# Mutating a minibinder against a winged helix-turn-helix protein

The target is a winged helix-turn-helix domain-containing protein from Serratia fonticola, possibly just one domain of it.

Target sequence: MVGYYLIDKKIVYNNDHGEILNLNEPEVKVKLSNPAAKCLQKLIDADHQIVSPDELIDDIWGQKGVIVGTNTLYQHIYILRKHLCSLGLDKNIIKTTPRSGFNIPQEFTIEPFQDEVEYVKQEDHQKQQQQVEEQPALAINASPPPKKQLIKKK

Starting binder sequence: NEIQERIDEYQNQARNTIVSFKIAMRLLREEAAAGLGEAETRRIAREIRERLGSYYREVLAALEAALAQ

The two are predicted to dock like this:
């Protein structure tokens, strides 16, 4: 489970706390409402594909048994877009395609970031922790390899 | 209580700062490997380093004041 996403190489989304923050000035952050955070996560999970309004409404409110109209969704999209722009993202970071839905366009990269401290503390995801050669070399954090490429260590 | 809530918020901010620094360093490494924008990469790294130093000192000072009292 990944706790962070880097959006457009500019904004860090802290999934665990529903926060977006500026990469270069991380004390400048915005706490997203639950609907806005779920909307953002759904758009991220869609991998730049268009998500219909009905899919978003169902994901955000349908599982709670709450019936909302598209106006409510559009208000949250507006607020989410406004927050993302206030932290420096392009106004088109969430694109609206009339009659189809919303997406994060392909030109805005989204990169998951797994922090080893976060991973170890909160969750047990053996696969993610095994991928890091950057520790291994280390395995890392201070230790030695057999090939002398450096040391794996202690 | 109110002090514990402040400690938790500072810890979250500190973690956000550390993770942001790690991400920024990864981006700089990627740009250097690609050979693009070395001057821009150095400028960005310097700006991040300055902001992290200032923020980190503020957070540490606040935590020490709260815990030492």
């Amino acid at each position: 489970m990944v706790g962070y996403y880097l959006i457009d190489k500019k904004i860090v989304y802290n999934n665990d706390h529903g926060e977006i923050l500026n990469l270069n000035e991380p004390e400048v952050k915005v706490k997203l409402s639950n609907p806005a955070a779920k909307c953002l996560q759904k758009l991220i999970d869609a991998d730049h594909q268009i998500v219909s309004p009905d899919e978003l409404i169902d994901d955000i409110w349908g599982q709670k048994g709450v019936i909302v109209g598209t106006n409510t969704l559009y208000q949250h999209i507006y607020i989410l877009r406004k927050h993302l722009c206030s932290l420096g993202l392009d106004k088109n970071i969430i694109k609206t395609t009339p009659r189809s839905g919303f997406n994060i366009p392909q030109e805005f990269t989204i990169e998951p970031f797994q922090d080893e401290v976060e991973y170890v503390k909160q969750e047990d995801h053996q696969k993610q922790q095994q991928q890091v050669e950057e520790q291994p070399a280390l395995a890392i954090n201070a230790s030695p390899p057999p090939k002398k490429q450096l040391i794996k260590k202690k | 209580n109110e002090i514990q809530e402040r400690i938790d918020e500072y810890q979250n901010q500190a973690r956000n700062t550390i993770v942001s620094f790690k991400i920024a360093m990864r981006l700089l490494r990627e740009e250097a490997a690609a050979g693009l924008g070395e001057a821009e990469t150095r400028r960005i790294a310097r700006e991040i380093r300055e902001r992290l130093g200032s923020y980190y000192r503020e957070v540490l000072a606040a935590l020490e004041a709260a815990l030492a009292q």

Every structure here, and every gain, loss or tie in binding, is computed rather than measured.

## 1. Arg51Lys

Q: Which direction does predicted affinity move with Arg51Lys in the binder's second helix?

A: Nowhere; it stays about level. Lysine keeps the positive charge but offers fewer hydrogen-bond donors. Neither binder has a reliable placement on the target, so there are no contacts to compare. The starting sequence remains the working design.

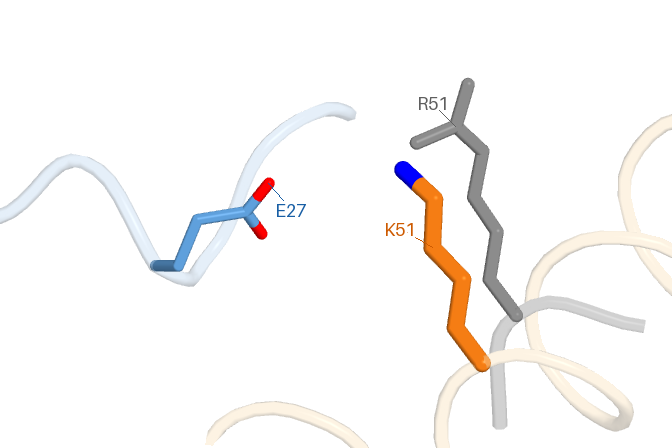
Arg51Lys near target Glu27, with the old side chain in gray, the new one in orange and target residues in blue. These views use one predicted model apiece and draw its polar contacts as dashes; the description keeps to bonds found in a majority of the models.

## 2. Val19Leu

Q: Is modelled binding better after Val19Leu in the binder's first helix, or not?

A: It is worse. Leucine is also hydrophobic, but longer and branched farther from the backbone. Shape may matter here, though the docking is too uncertain to show how. Valine stays.

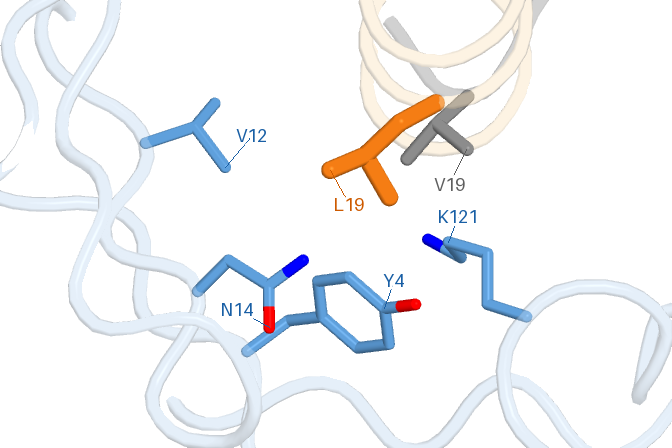
Val19Leu with target Tyr4, Val12, Asn14 and Lys121.

## 3. Asn12His

Q: Would Asn12His, in the first helix, be expected to bind less well than the working design?

A: No, about as well. Both side chains can donate and accept hydrogen bonds, which may make the exchange mild. The binder still finds no definite site, and the mutation is dropped.

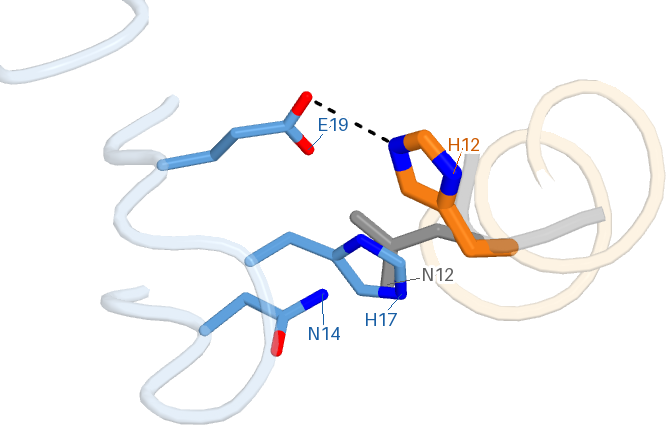
Asn12His with target Asn14, His17 and Glu19.

## 4. Ile48Met

Q: Does Ile48Met, in the second helix, favor or disfavor predicted binding?

A: It does neither. A branched hydrophobic side chain becomes a flexible one of similar size, and the binder's position remains unresolved. The working design keeps isoleucine.

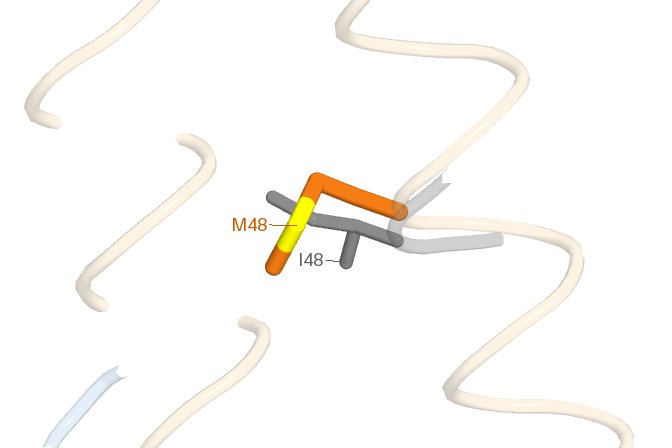
Ile48Met, with no target residue near enough to draw.

## 5. Arg15Asn

Q: Which way does computed affinity go with Arg15Asn in the first helix?

A: It hardly moves. A long, positive side chain gives way to a short, neutral one, suggesting that this charge adds little at present. Neither version docks convincingly, and arginine stays.

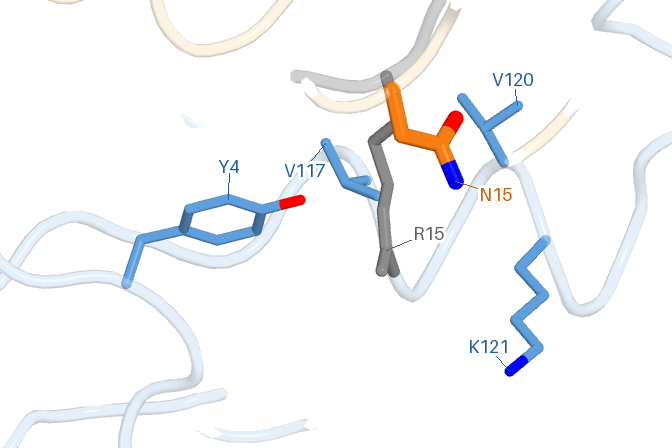
Arg15Asn with target Tyr4, Val117, Val120 and Lys121.

## 6. Arg26His

Q: Does Arg26His, in the first helix, improve predicted binding?

A: No, it worsens it. Histidine has less reach than arginine and is mostly uncharged at neutral pH. Either difference could matter, but neither model identifies a trustworthy partner on the target. The mutation is discarded.

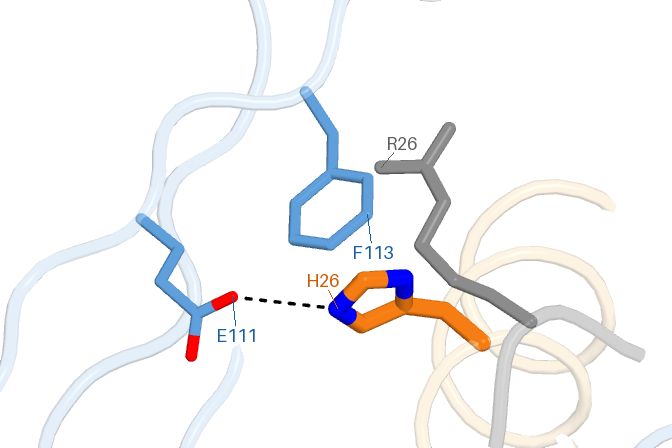
Arg26His with target Glu111 and Phe113.

## 7. Asn12Asp and Leu27Lys

Q: Would a mutant carrying Asn12Asp and Leu27Lys be predicted to bind less well than the working design?

A: Yes, less well. The first helix gains a negative charge at one position and trades a hydrophobic side chain for a positive one at another. The mutations arrive together and the placement is uncertain, so neither can be singled out. Both are dropped.

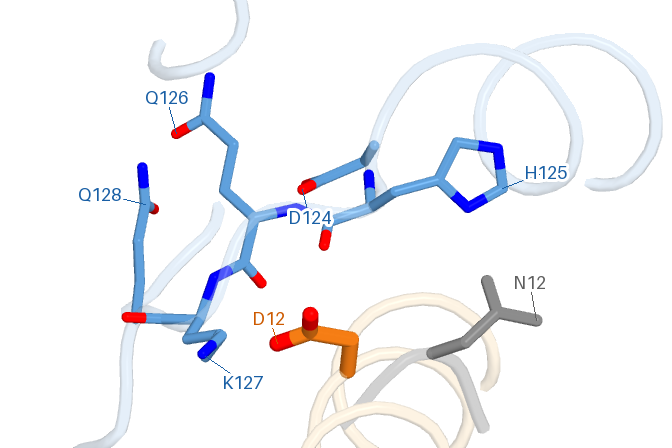
Asn12Asp with target Asp124, His125, Gln126, Lys127 and Gln128.

## 8. Ile23Thr

Q: Is Ile23Thr, in the first helix, favorable or unfavorable for modelled binding?

A: Unfavorable. Threonine keeps the branch next to the backbone but is smaller and carries a hydroxyl. The loss of hydrophobic surface is a plausible cause, with no dependable contacts to confirm it. Isoleucine stays.

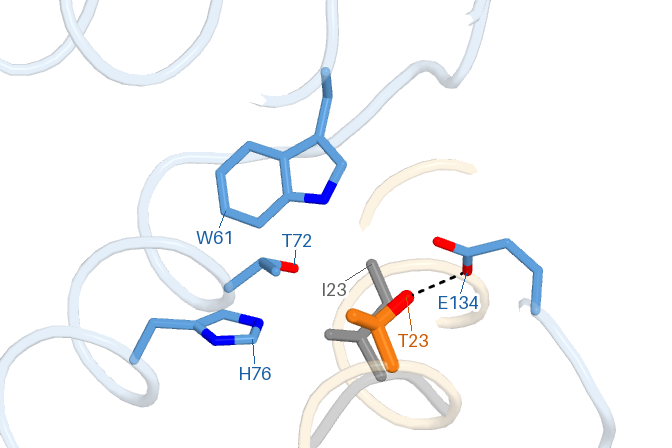
Ile23Thr with target Trp61, Thr72, His76 and Glu134.

## 9. Arg15Tyr

Q: In which direction does Arg15Tyr take predicted affinity?

A: Downward. Asparagine removes the same charge harmlessly, so the bulky ring is the likelier culprit. That is only an inference, since both binders lack a settled position. The working design is unchanged.

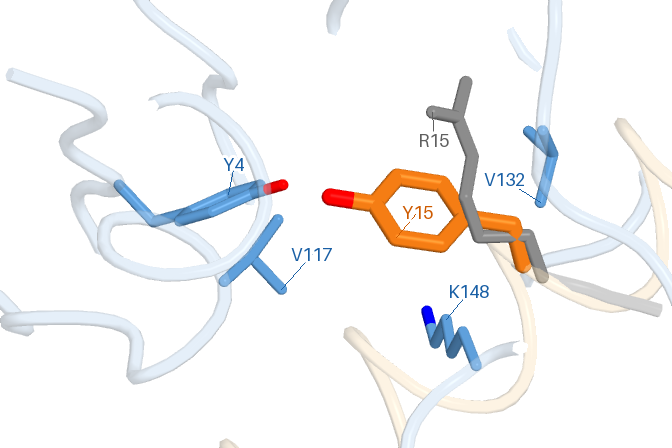
Arg15Tyr with target Tyr4, Val117, Val132 and Lys148.

## 10. Asn12Glu and Glu30Tyr

Q: Is computed binding better with Asn12Glu and Glu30Tyr, both in the first helix?

A: No, it is worse, and there is still no credible docking to explain why. Both mutants with an acid at binder position 12 lose ground, whereas histidine is tolerated. Negative charge may be unwelcome there, but each of those mutants has a second mutation that could be responsible. This pair is discarded.

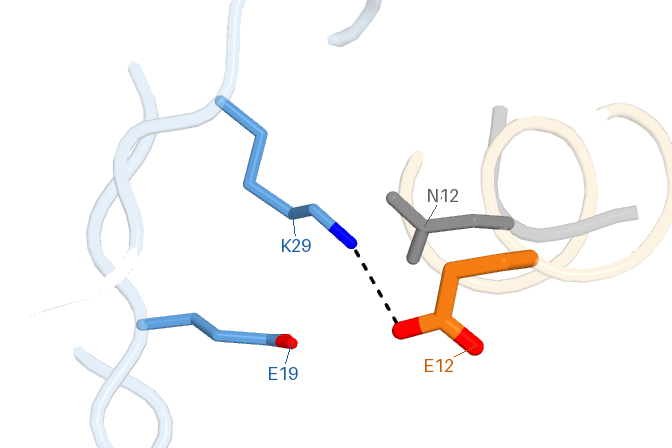
Asn12Glu with target Glu19 and Lys29.

## 11. Ser20Leu and Ala66Val

Q: Would Ser20Leu in the first helix, with Ala66Val in the second, be expected to weaken binding?

A: No, the mutant is predicted to bind far better. The previously unplaced binder now has a defined site. Its Leu20 nestles against target Val12 and Leu21, in strands, and Leu23 and Pro26, in a loop. Leucine can bury this nonpolar patch in a way that small, polar serine cannot, and it also suits a helix better.

Binder Val66 makes no consistent contact with the target. Leu20 is therefore the likelier source of the gain, although no mutant separates the two. Both mutations enter the working design.

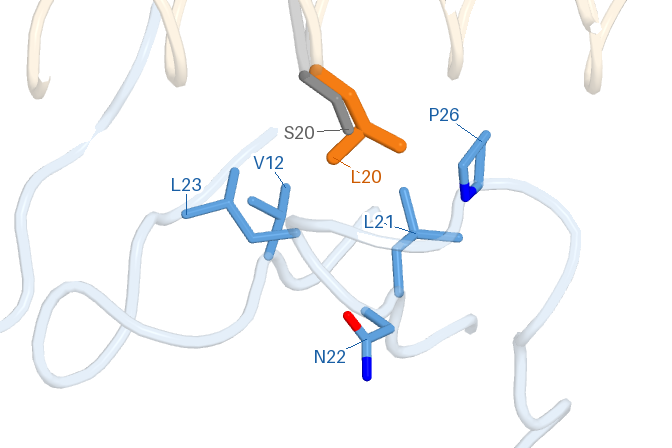
Ser20Leu with target Val12, Leu21, Asn22, Leu23 and Pro26.

## 12. Ile7Leu

Q: Does Ile7Leu, early in the first helix, help or hinder predicted binding?

A: It hinders it greatly. The binder shifts on the target, yet neither side chain has a lasting contact there, so the contacts do not explain the loss. The different branching might alter packing within the binder. Isoleucine is retained.

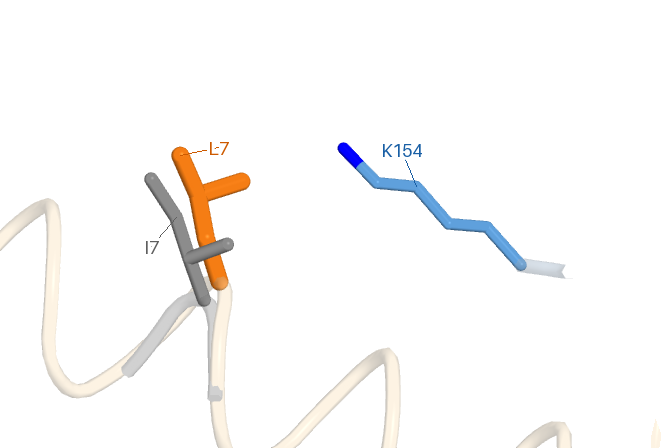
Ile7Leu with target Lys154.

## 13. Ile18Met

Q: Where does modelled affinity go with Ile18Met in the first helix?

A: It stays roughly put. Binder Ile18 rests against Leu138 in a target helix, while methionine has no steady partner and the binder repositions. That contact appears dispensable, but nothing is gained and the mutation is left behind.

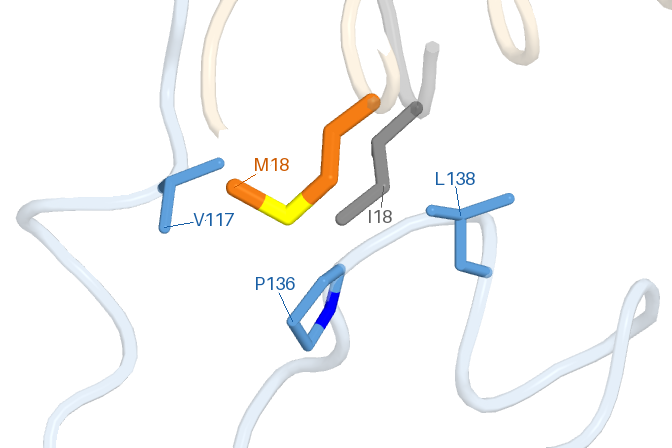
Ile18Met with target Val117, Pro136 and Leu138.

## 14. Val19Gln

Q: Is predicted binding better after Val19Gln, or not?

A: It is far worse. In the working design, Val19 lies against target Tyr4, Phe113 and Asp115. With glutamine, the binder no longer has a reliable placement at all. A polar amide is probably a poor match for the aromatic rings. Leucine also does worse than valine, in the starting sequence, so the position seems to need compactness as well as hydrophobicity. Valine stays.

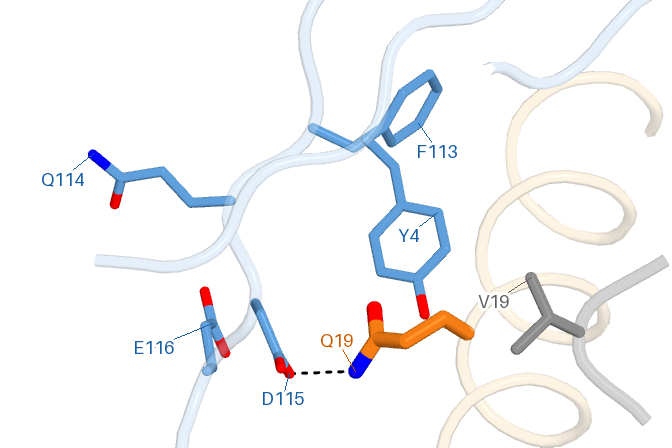
Val19Gln with target Tyr4, Phe113, Gln114, Asp115 and Glu116.

## 15. Arg29Leu

Q: Would Arg29Leu, in the first helix, be predicted to bind less well than the working design?

A: Yes, much less well. Neither residue holds a contact with the target, but the binder moves and its second helix loses its grip on a target loop. Binder Arg51 gives up a hydrogen bond to the backbone of target Asn24, while binder Leu52 and Tyr55 leave target Pro26 and Glu27, respectively. Arg29 may support the binding arrangement indirectly, and it is kept.

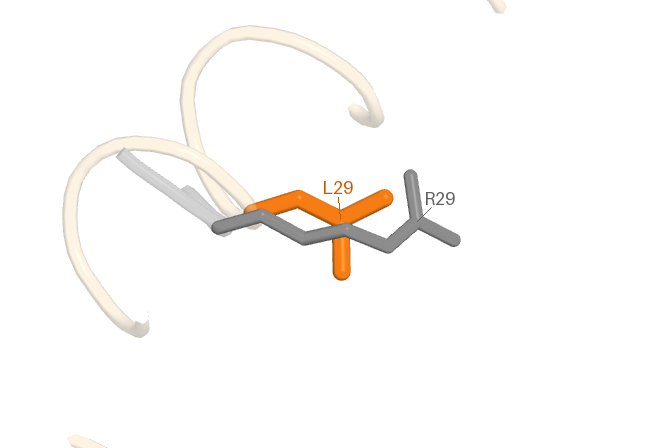
Arg29Leu, with no target residue close enough to show.

## 16. Leu52His

Q: Does Leu52His, in the second helix, favor or disfavor computed binding?

A: It favors it. Binder Leu52 simply leans on target Pro26. With a shift in the binder's position, histidine keeps that contact and adds a hydrogen bond to the backbone of target Leu23. Its ring offers both a flat face for proline and polar nitrogens for the loop backbone, which probably explains the gain. The mutation joins the working design.

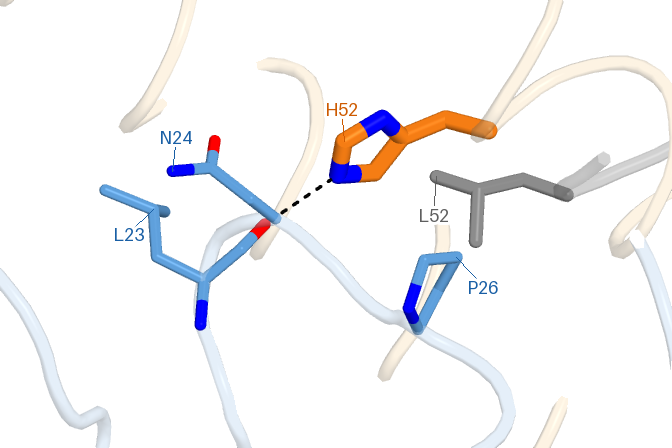
Leu52His with target Leu23, Asn24 and Pro26.

## The final design

The best design carries Ser20Leu, Ala66Val and Leu52His. It has a confidently modelled interface and is predicted to bind far better than the start.

Final sequence: NEIQERIDEYQNQARNTIVLFKIAMRLLREEAAAGLGEAETRRIAREIRERHGSYYREVLAALEAVLAQ

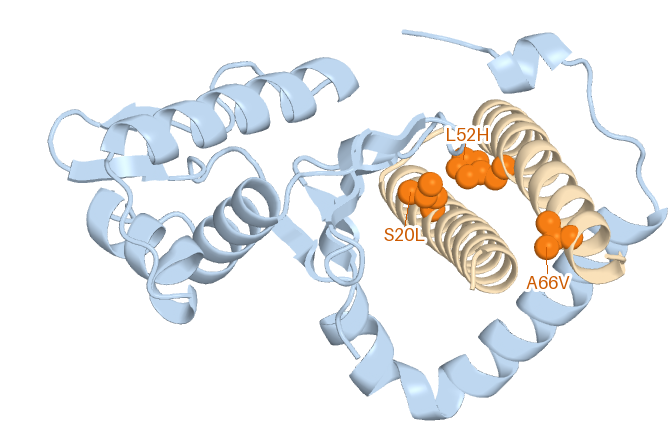
The final complex, with the target in pale blue, the binder in pale orange and the side chains that differ from the start as orange spheres.

## What the target wants

The predictions favor a hydrophobic face on the binder's first helix. Leu20 covers target Val12, Leu21, Leu23 and Pro26, and compact Val19 meets target Tyr4. Binder Ile23 sits against target Leu6, Val12, Leu23 and Phe113, flanked by the binder's Ala24 and Leu27.

Around this face, the models favor polar partners. Binder Asn12 hydrogen-bonds to target Asn14, His17 and Glu19, and binder Asn16 to target Tyr4, Asn14 and Glu19. Binder Arg26 forms a salt bridge with target Glu111, which may explain why histidine does worse. Binder Glu9 pairs with target Lys29, though it also lies near the like-charged Glu19.

On the second helix, the predictions favor side chains that grip the target loop: Arg51 and His52 bond to its backbone, and Tyr55 lies on Pro26 and Glu27. Binder Tyr56 and Arg57 touch target Ala139 and Leu138, respectively, but are untested by mutation.

The predictions argue against longer or polar side chains at binder position 19, a small polar one at 23, histidine at 26, tyrosine at 15 and, less certainly, an acid at 12 beside target Glu19. They also favor keeping binder Ile7 and Arg29, where leucine is costly even though neither position steadily touches the target.